The target is a NifB/NifX family molybdenum-iron cluster-binding protein from Sedimentibacter, possibly a single domain of it: MKIALPAGEKNMNSDVYESYGRSPYIFMYNSVTKESEFLDNSAVLNQGAAGIRVSQVVADNGVKVLIAPRCGENAQKILNNAEVLIYQSVPGTLQHNINEYFSDNLKLLNDFHPGFHGK

The starting design was this 81-residue minibinder: SDEASPEETARDKAALARYLRAQGLGERARWLERLSEMPPAERLDFLRMLDRYVKHQRELPERERRYLRRRIRRLRRAARA

Structure prediction before any mutation:
Amino acid sequence: MKIALPAGEKNMNSDVYESYGRSPYIFMYNSVTKESEFLDNSAVLNQGAAGIRVSQVVADNGVKVLIAPRCGENAQKILNNAEVLIYQSVPGTLQHNINEYFSDNLKLLNDFHPGFHGK
Amino acid sequence: SDEASPEETARDKAALARYLRAQGLGERARWLERLSEMPPAERLDFLRMLDRYVKHQRELPERERRYLRRRIRRLRRAARA
């Protein structure tokens, strides 16, 4: 599965970027092949609706899991439509957060509301 | 060792796929129904991701969460064979 994290630098040992929607790079990690890459997102940073644009890039790249500090409502709508699971990052590096994800230490942020029919 | 029958495997996939569709995860449900078409490493990776997802479903009653996770565990054992 492809996992994405917002990054301020092209370095796995840099911290997860605080503002998902304004991230200069998106770090992509494949949990099966262990291959990784950084997508340059800097060209869209000063455009309106930056969080929406970043979320479309994430979805279009076949990402299945996003690890980010927070995700705005409009970005979450796009990611939910693409069935991207969103986990809340913790303070620390891209590598640390990937390790925390695999250790089940991150909270899920998406609220898909299970098909529960309350009365 | 007690291997899951094809019928038991199909029931596990159907129950999990129904749940995933109810969650708005139709693409994941489709991948689950076609699990045998995945390479083995991708099957295990996918099933671990589903287990993690189900584990975090706080509005799901604990009994139902355990039930779904037991089905995933059976599928993971079959995928290792």
């Amino acid at each position: 599965m492809k996992i994405a994290l917002p990054a301020g630098e092209k370095n796995m040992n840099s911290d997860v970027y605080e503002s998902y929607g304004r991230s200069p790079y998106i770090f992509m990690y494949n949990s099966v092949t262990k291959e990784s890459e950084f997508l340059d997102n800097s060209a869209v940073l000063n455009q309106g609706a930056a969080g929406i644009r970043v979320s479309q890039v994430v979805a279009d790249n076949g990402v299945k899991v996003l690890i980010a500090p927070r995700c705005g409502e409009n970005a979450q709508k796009i990611l939910n439509n693409a069935e991207v699971l969103i986990y809340q990052s913790v303070p620390g590096t891209l590598q640390h957060n990937i390790n925390e994800y695999f250790s089940d230490n991150l909270k899920l942020l998406n609220d898909f509301h299970p098909g529960f029919h309350g009365k | 060792s007690d291997e899951a029958s094809p019928e038991e495997t199909a029931r596990d996939k159907a129950a999990l796929a129904r749940y995933l569709r109810a969650q708005g995860l139709g693409e994941r449900a489709r991948w689950l129904e076609r699990l045998s078409e995945m390479p083995p490493a991708e099957r295990l990776d996918f099933l671990r991701m589903l287990d993690r997802y189900v584990k975090h479903q706080r509005e799901l009653p604990e009994r139902e969460r355990r039930y779904l996770r037991r089905r995933i565990r059976r599928l993971r054992r079959a995928a290792r064979a």

The site ran across the target's strand residues L85 and Y87, with M1, S31, V32, K64 and E83 in nearby loops, Y101 in a helix, and a C-terminal stretch from D104 onward. The binder met it with its third helix and the turn into its second. The structures and binding outcomes here are all predictions, with no affinity measurements behind them. Each trial edited the best design so far, which I'll call the parent sequence.

The first trial was R52→I. This arginine, on the binder's third helix, lay against the target's Y87, Y101 and D104, hydrogen-bonded to Y101 and formed a salt bridge with D104. The variant was predicted to bind much more weakly, and no reliable complex emerged. Isoleucine cannot make those polar bonds, and this parent apparently could not spare them.

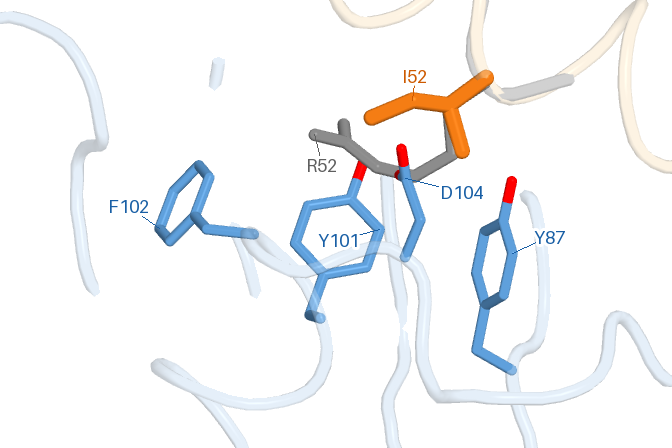
R52→I overlaid on the parent's pose near the target's Y87, Y101, F102 and D104, with the old side chain gray, the new one orange and target residues blue. Each close-up shows one of several predicted models, with close polar atoms joined by dashes; the text counts only contacts that most of the models share.

Next came E27→Y/M49→K. The binder's E27, early in the second helix, paired with the target's K64 while sitting near the like-charged E83, and M49 rested on the target's M1 and L85. Together the edits were expected to hurt badly, leaving the binder's placement uncertain. Putting a charge against a hydrophobic patch is a plausible cause, but the tyrosine may share the blame.

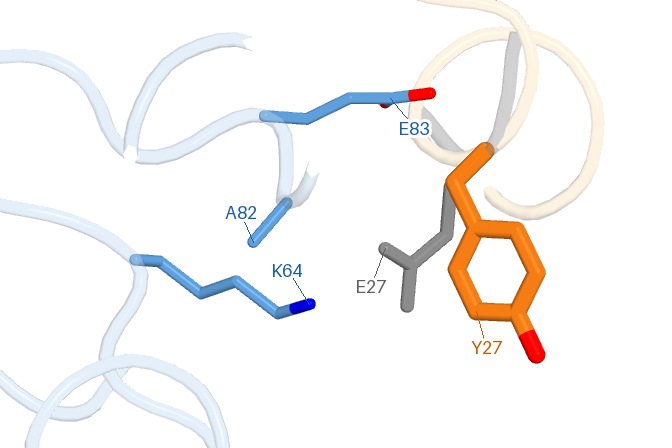
E27→Y overlaid on the parent's pose, with the target's K64, A82 and E83.

Trial 3, E27→R, reversed the charge of that glutamate between the target's K64 and E83. Predicted binding was essentially unchanged, and the parent stayed. The arginine kept the backbone hydrogen bond to E83, touched the target's A82 and bonded to the backbone of N81. The K64 salt bridge was gone, so it was probably either dispensable or offset by these gains.

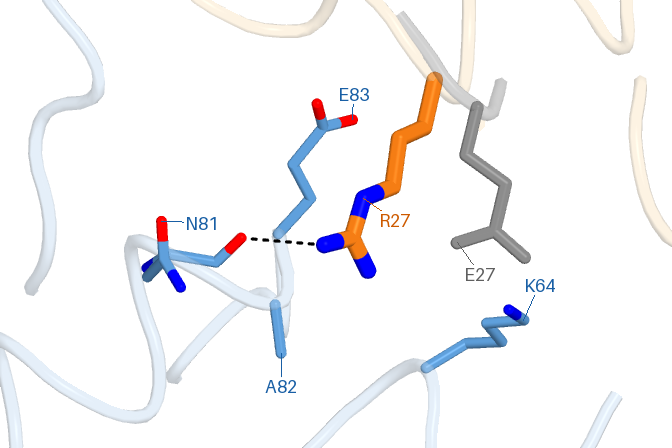
E27→R beside the target's K64, N81, A82 and E83.

Trial 4 was L25→F, in the loop before the binder's second helix, where leucine nestled against the target's E83 and F112. This design was predicted to bind more weakly. It gave no trustworthy pose to inspect, but the spot may suit leucine's particular shape better than a rigid ring.

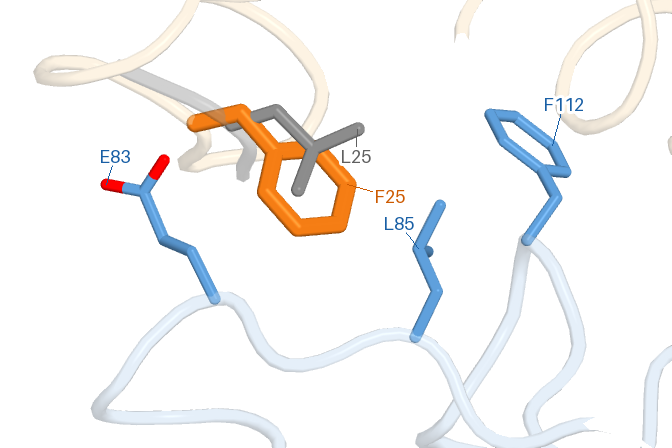
L25→F with the target's E83, L85 and F112.

In trial 5, E27→W/H56→M replaced both the glutamate that paired with the target's K64 and a third-helix histidine that hydrogen-bonded to the backbone of the target's L106. The pair was expected to hurt severely, and the complex could not be modelled with confidence. Methionine cannot replace the histidine's bond, and tryptophan may have been too bulky, though the effects cannot be separated.

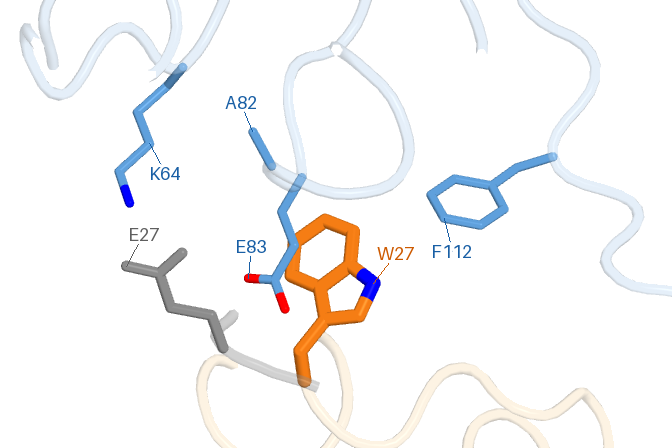
E27→W near the target's K64, A82, E83 and F112.

Trial 6 changed that histidine alone, H56→Y, at its contact with the target's L106 backbone. The prediction was for much weaker binding, again without a dependable pose. Tyrosine can donate a hydrogen bond, but from farther out, so the position probably needed histidine's size and geometry.

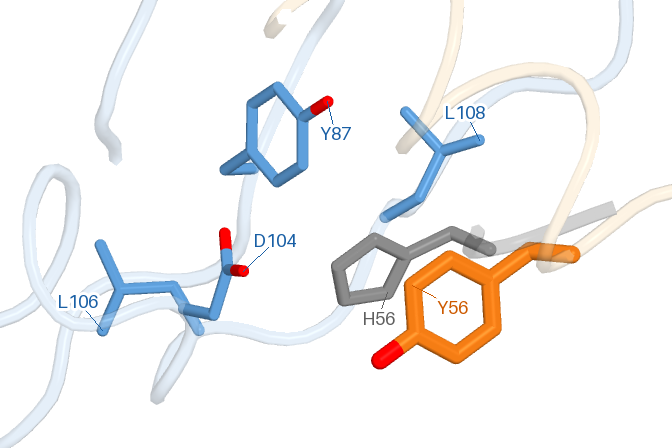
H56→Y among the target's Y87, D104, L106 and L108.

Trial 7 was Q57→K, in the loop just past the binder's third helix, where glutamine only grazed the target's L108. The variant was predicted to bind far more tightly, and it became the parent sequence. The lysine lay against the target's D111 and formed a salt bridge with it. The binder's Y53 also gained a backbone hydrogen bond to the target's Y87, and H56 bonded to the backbone of D104. A nearly idle residue had found a charged partner, which likely helped seat the neighboring helix too.

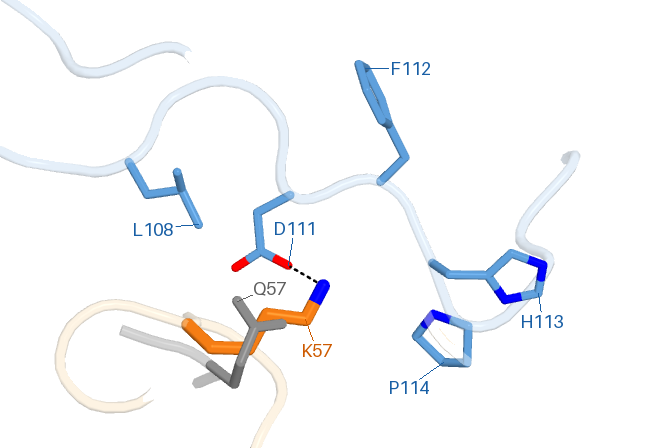
Q57→K with the target's L108, D111, F112, H113 and P114.

Trial 8 combined R28→L/R58→P. The binder's R28, in the second helix, touched the target's K64 and hydrogen-bonded to the backbones of K64 and E83. R58, in the loop, had a salt bridge with the target's D111 and bonds to the backbones of L109 and D111. The change was expected to help, and both edits were carried into the parent sequence.

L28 kept only its backbone bond to E83, and P58 simply rested on D111. Elsewhere, the binder's M49 reached the target's V65, R52 bonded to the backbone of F102, and Y53 met F112. Perhaps proline stiffened the loop, or leucine removed a positive charge from beside K64. Neither edit was tested alone, but the gain came despite the loss of several polar bonds.

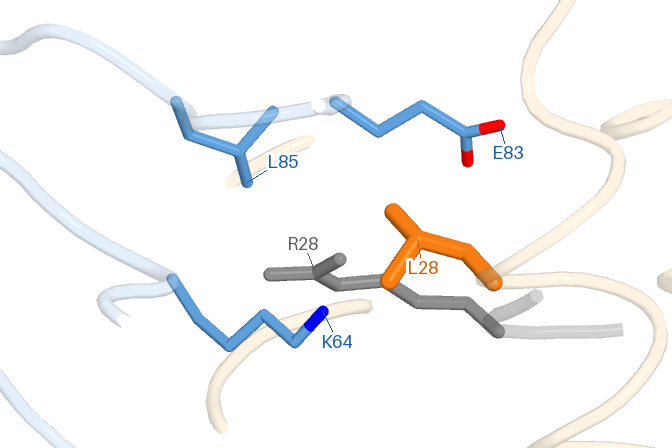
R28→L beside the target's K64, E83 and L85.

Trial 9 was L25→V/K55→L. The binder's L25 still sat against the target's E83 and F112, while K55, on the third helix, formed a salt bridge with D104. Much weaker binding was predicted, and no convincing pose was found. Valine may have fallen short of F112, and leucine offered the aspartate no countercharge. Either could account for the result.

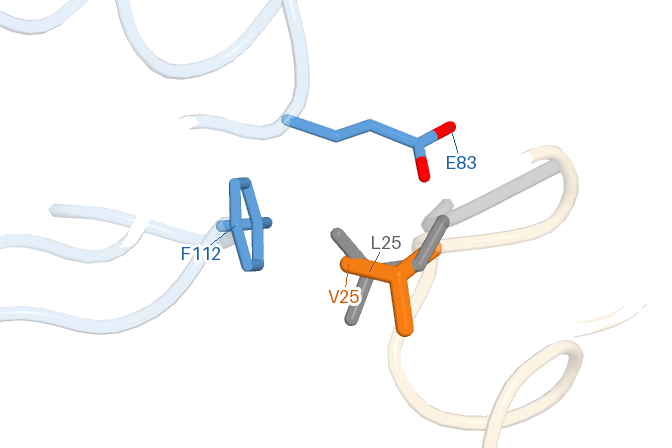
L25→V with the target's E83 and F112.

Trial 10, K55→R, changed only the lysine paired with the target's D104. It was expected neither to help nor to hurt, so lysine stayed. Arginine preserved both the packing and the salt bridge, suggesting that either long, positive side chain could do this job.

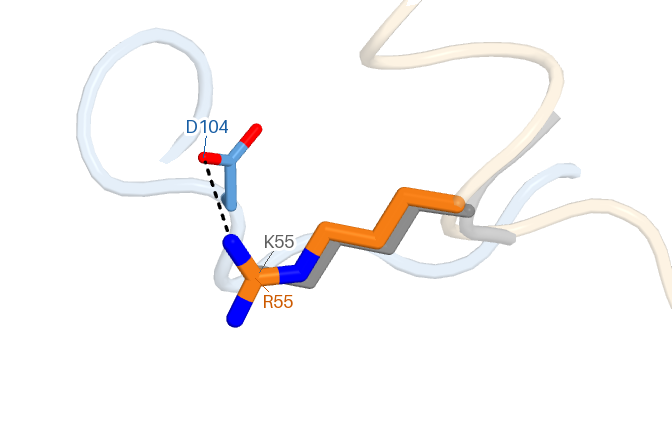
K55→R next to the target's D104.

In trial 11 the edits were R52→I/E64→Q. By now the binder's R52 touched the target's Y87, Y101, F102 and D104, with hydrogen bonds to Y101 and F102 and its salt bridge to D104. The binder's E64, in the fourth helix, had no lasting contact. The variant was predicted to bind about as tightly as the parent, which was retained.

Isoleucine gave up the polar bonds but still packed against all three aromatic residues, and the binder's R48 came to touch F102. Compare that with the first trial. The edits adopted since then may have secured the interface enough for hydrophobic packing to suffice here.

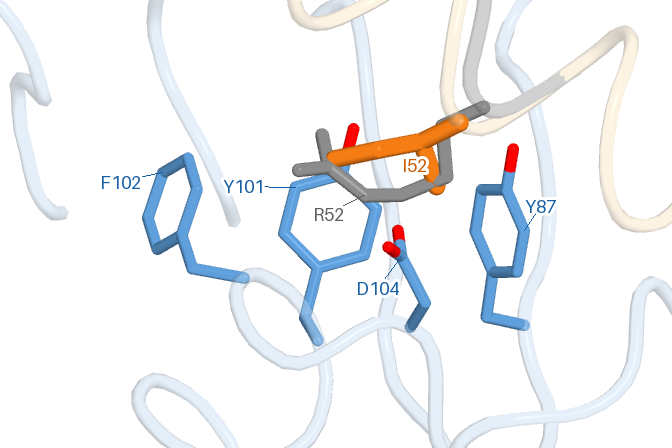
R52→I against the target's Y87, Y101, F102 and D104.

Trial 12 was E27→R/R52→I. In this parent, the binder's E27 touched the target's E83 and bonded to it through the backbone, and R52 had the contacts just described. Predicted binding again held steady, and neither edit was kept. R27 made the same contacts as glutamate, while I52 settled on the same aromatics. Since E64→Q was absent, that edit was evidently not needed for isoleucine to be tolerated.

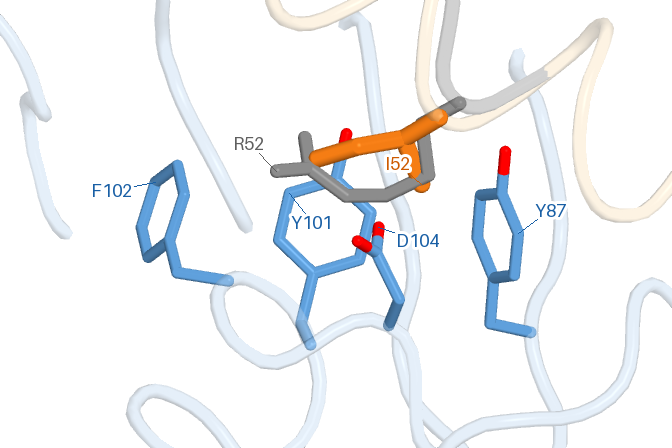
R52→I, here paired with E27→R, near the target's Y87, Y101, F102 and D104.

Trial 13 was D45→N, on the binder's third helix. The aspartate hydrogen-bonded to the target's S31 and the backbone of M1, and leaned on V32. This edit was expected to hurt a great deal. Asparagine kept the S31 bond and still touched M1 and V32, but the bond to the M1 backbone disappeared, as did the contact between the binder's Y53 and the target's F112. The two side chains are almost the same size, so the carboxylate itself probably mattered, perhaps because the start of the target chain can carry a positive charge.

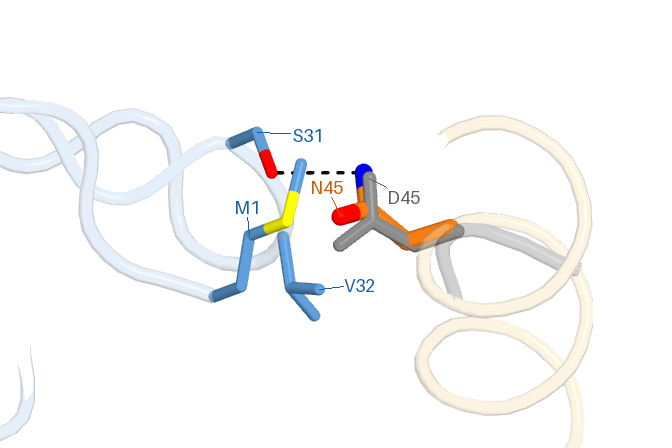
D45→N with the target's M1, S31 and V32.

Trial 14 paired E27→D/E59→Y. The binder's E27 lay against the target's E83, and E59, in the loop, sat near the like-charged D111. Binding was predicted to be much the same, and the parent stood. D27 kept the backbone bond but brought its charge close to E83, while Y59 merely brushed D111. Removing one repulsion may have offset adding another, or both may have been minor.

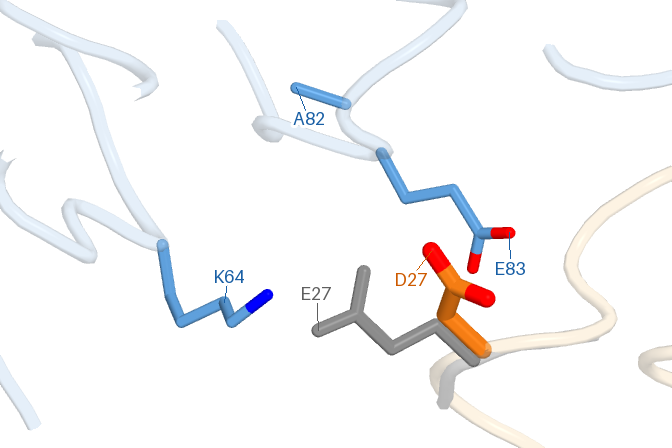
E27→D beside the target's K64, A82 and E83.

Trial 15 was E42→R/R52→N, both on the binder's third helix. E42 rested on the target's V32, and R52 spanned Y87, Y101, F102 and D104. The variant was predicted to bind far more weakly and had no well-defined pose. Asparagine offers neither arginine's reach nor isoleucine's hydrophobic surface, which could explain the loss, although E42→R may also have contributed.

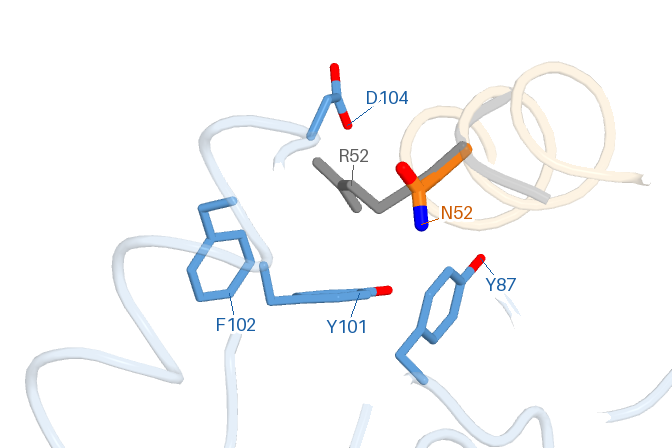
R52→N overlaid on the parent's pose, with the target's Y87, Y101, F102 and D104.

Trial 16 was R34→K, at a position in the binder's second helix that had no consistent contact with the target. No real change in binding was predicted, and the edit was not adopted. Lysine stayed clear of the target too, as one might expect for a conservative swap away from the interface.

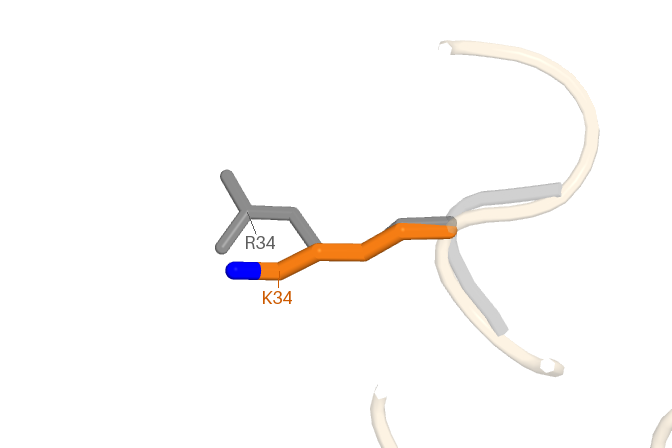
R34→K, with no target residue close enough to be drawn.

The best design overall was the one from trial 8, carrying R28→L/Q57→K/R58→P. It had a confidently modelled interface and was predicted to bind far more tightly than the starting design: SDEASPEETARDKAALARYLRAQGLGELARWLERLSEMPPAERLDFLRMLDRYVKHKPELPERERRYLRRRIRRLRRAARA

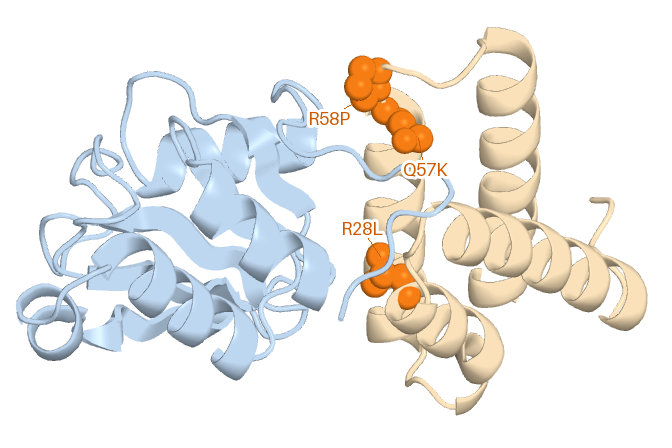
The final complex, with the target pale blue, the binder pale orange and the side chains that differ from the start shown as orange spheres.

So what does this target want from a binder? The predictions favor a lysine at binder position 57 to meet the target's D111, the clearest single gain, along with leucine at 28 and proline at 58, which were supported only as a pair. On the third helix, they favor aspartate at 45 for the target's M1 and S31, histidine at 56 near the D104 to L106 backbone, and lysine or arginine at 55 for D104. Arginine was the dependable choice at 52, where isoleucine matched it only in the improved design. The modelled hydrophobic contacts came from the binder's M49 and Y53 around the target's L85, and from leucine at 25 against F112. Position 27 accepted either charge, probably because its lasting bond to E83 used the backbone.

The predictions argue against asparagine at 45, tyrosine at 56 and phenylalanine at 25, each of which was expected to hurt on its own. Large aromatics at 27, valine at 25, arginine at 42, lysine at 49, asparagine at 52, leucine at 55 and methionine at 56 also deserve caution, though each was seen only alongside another edit.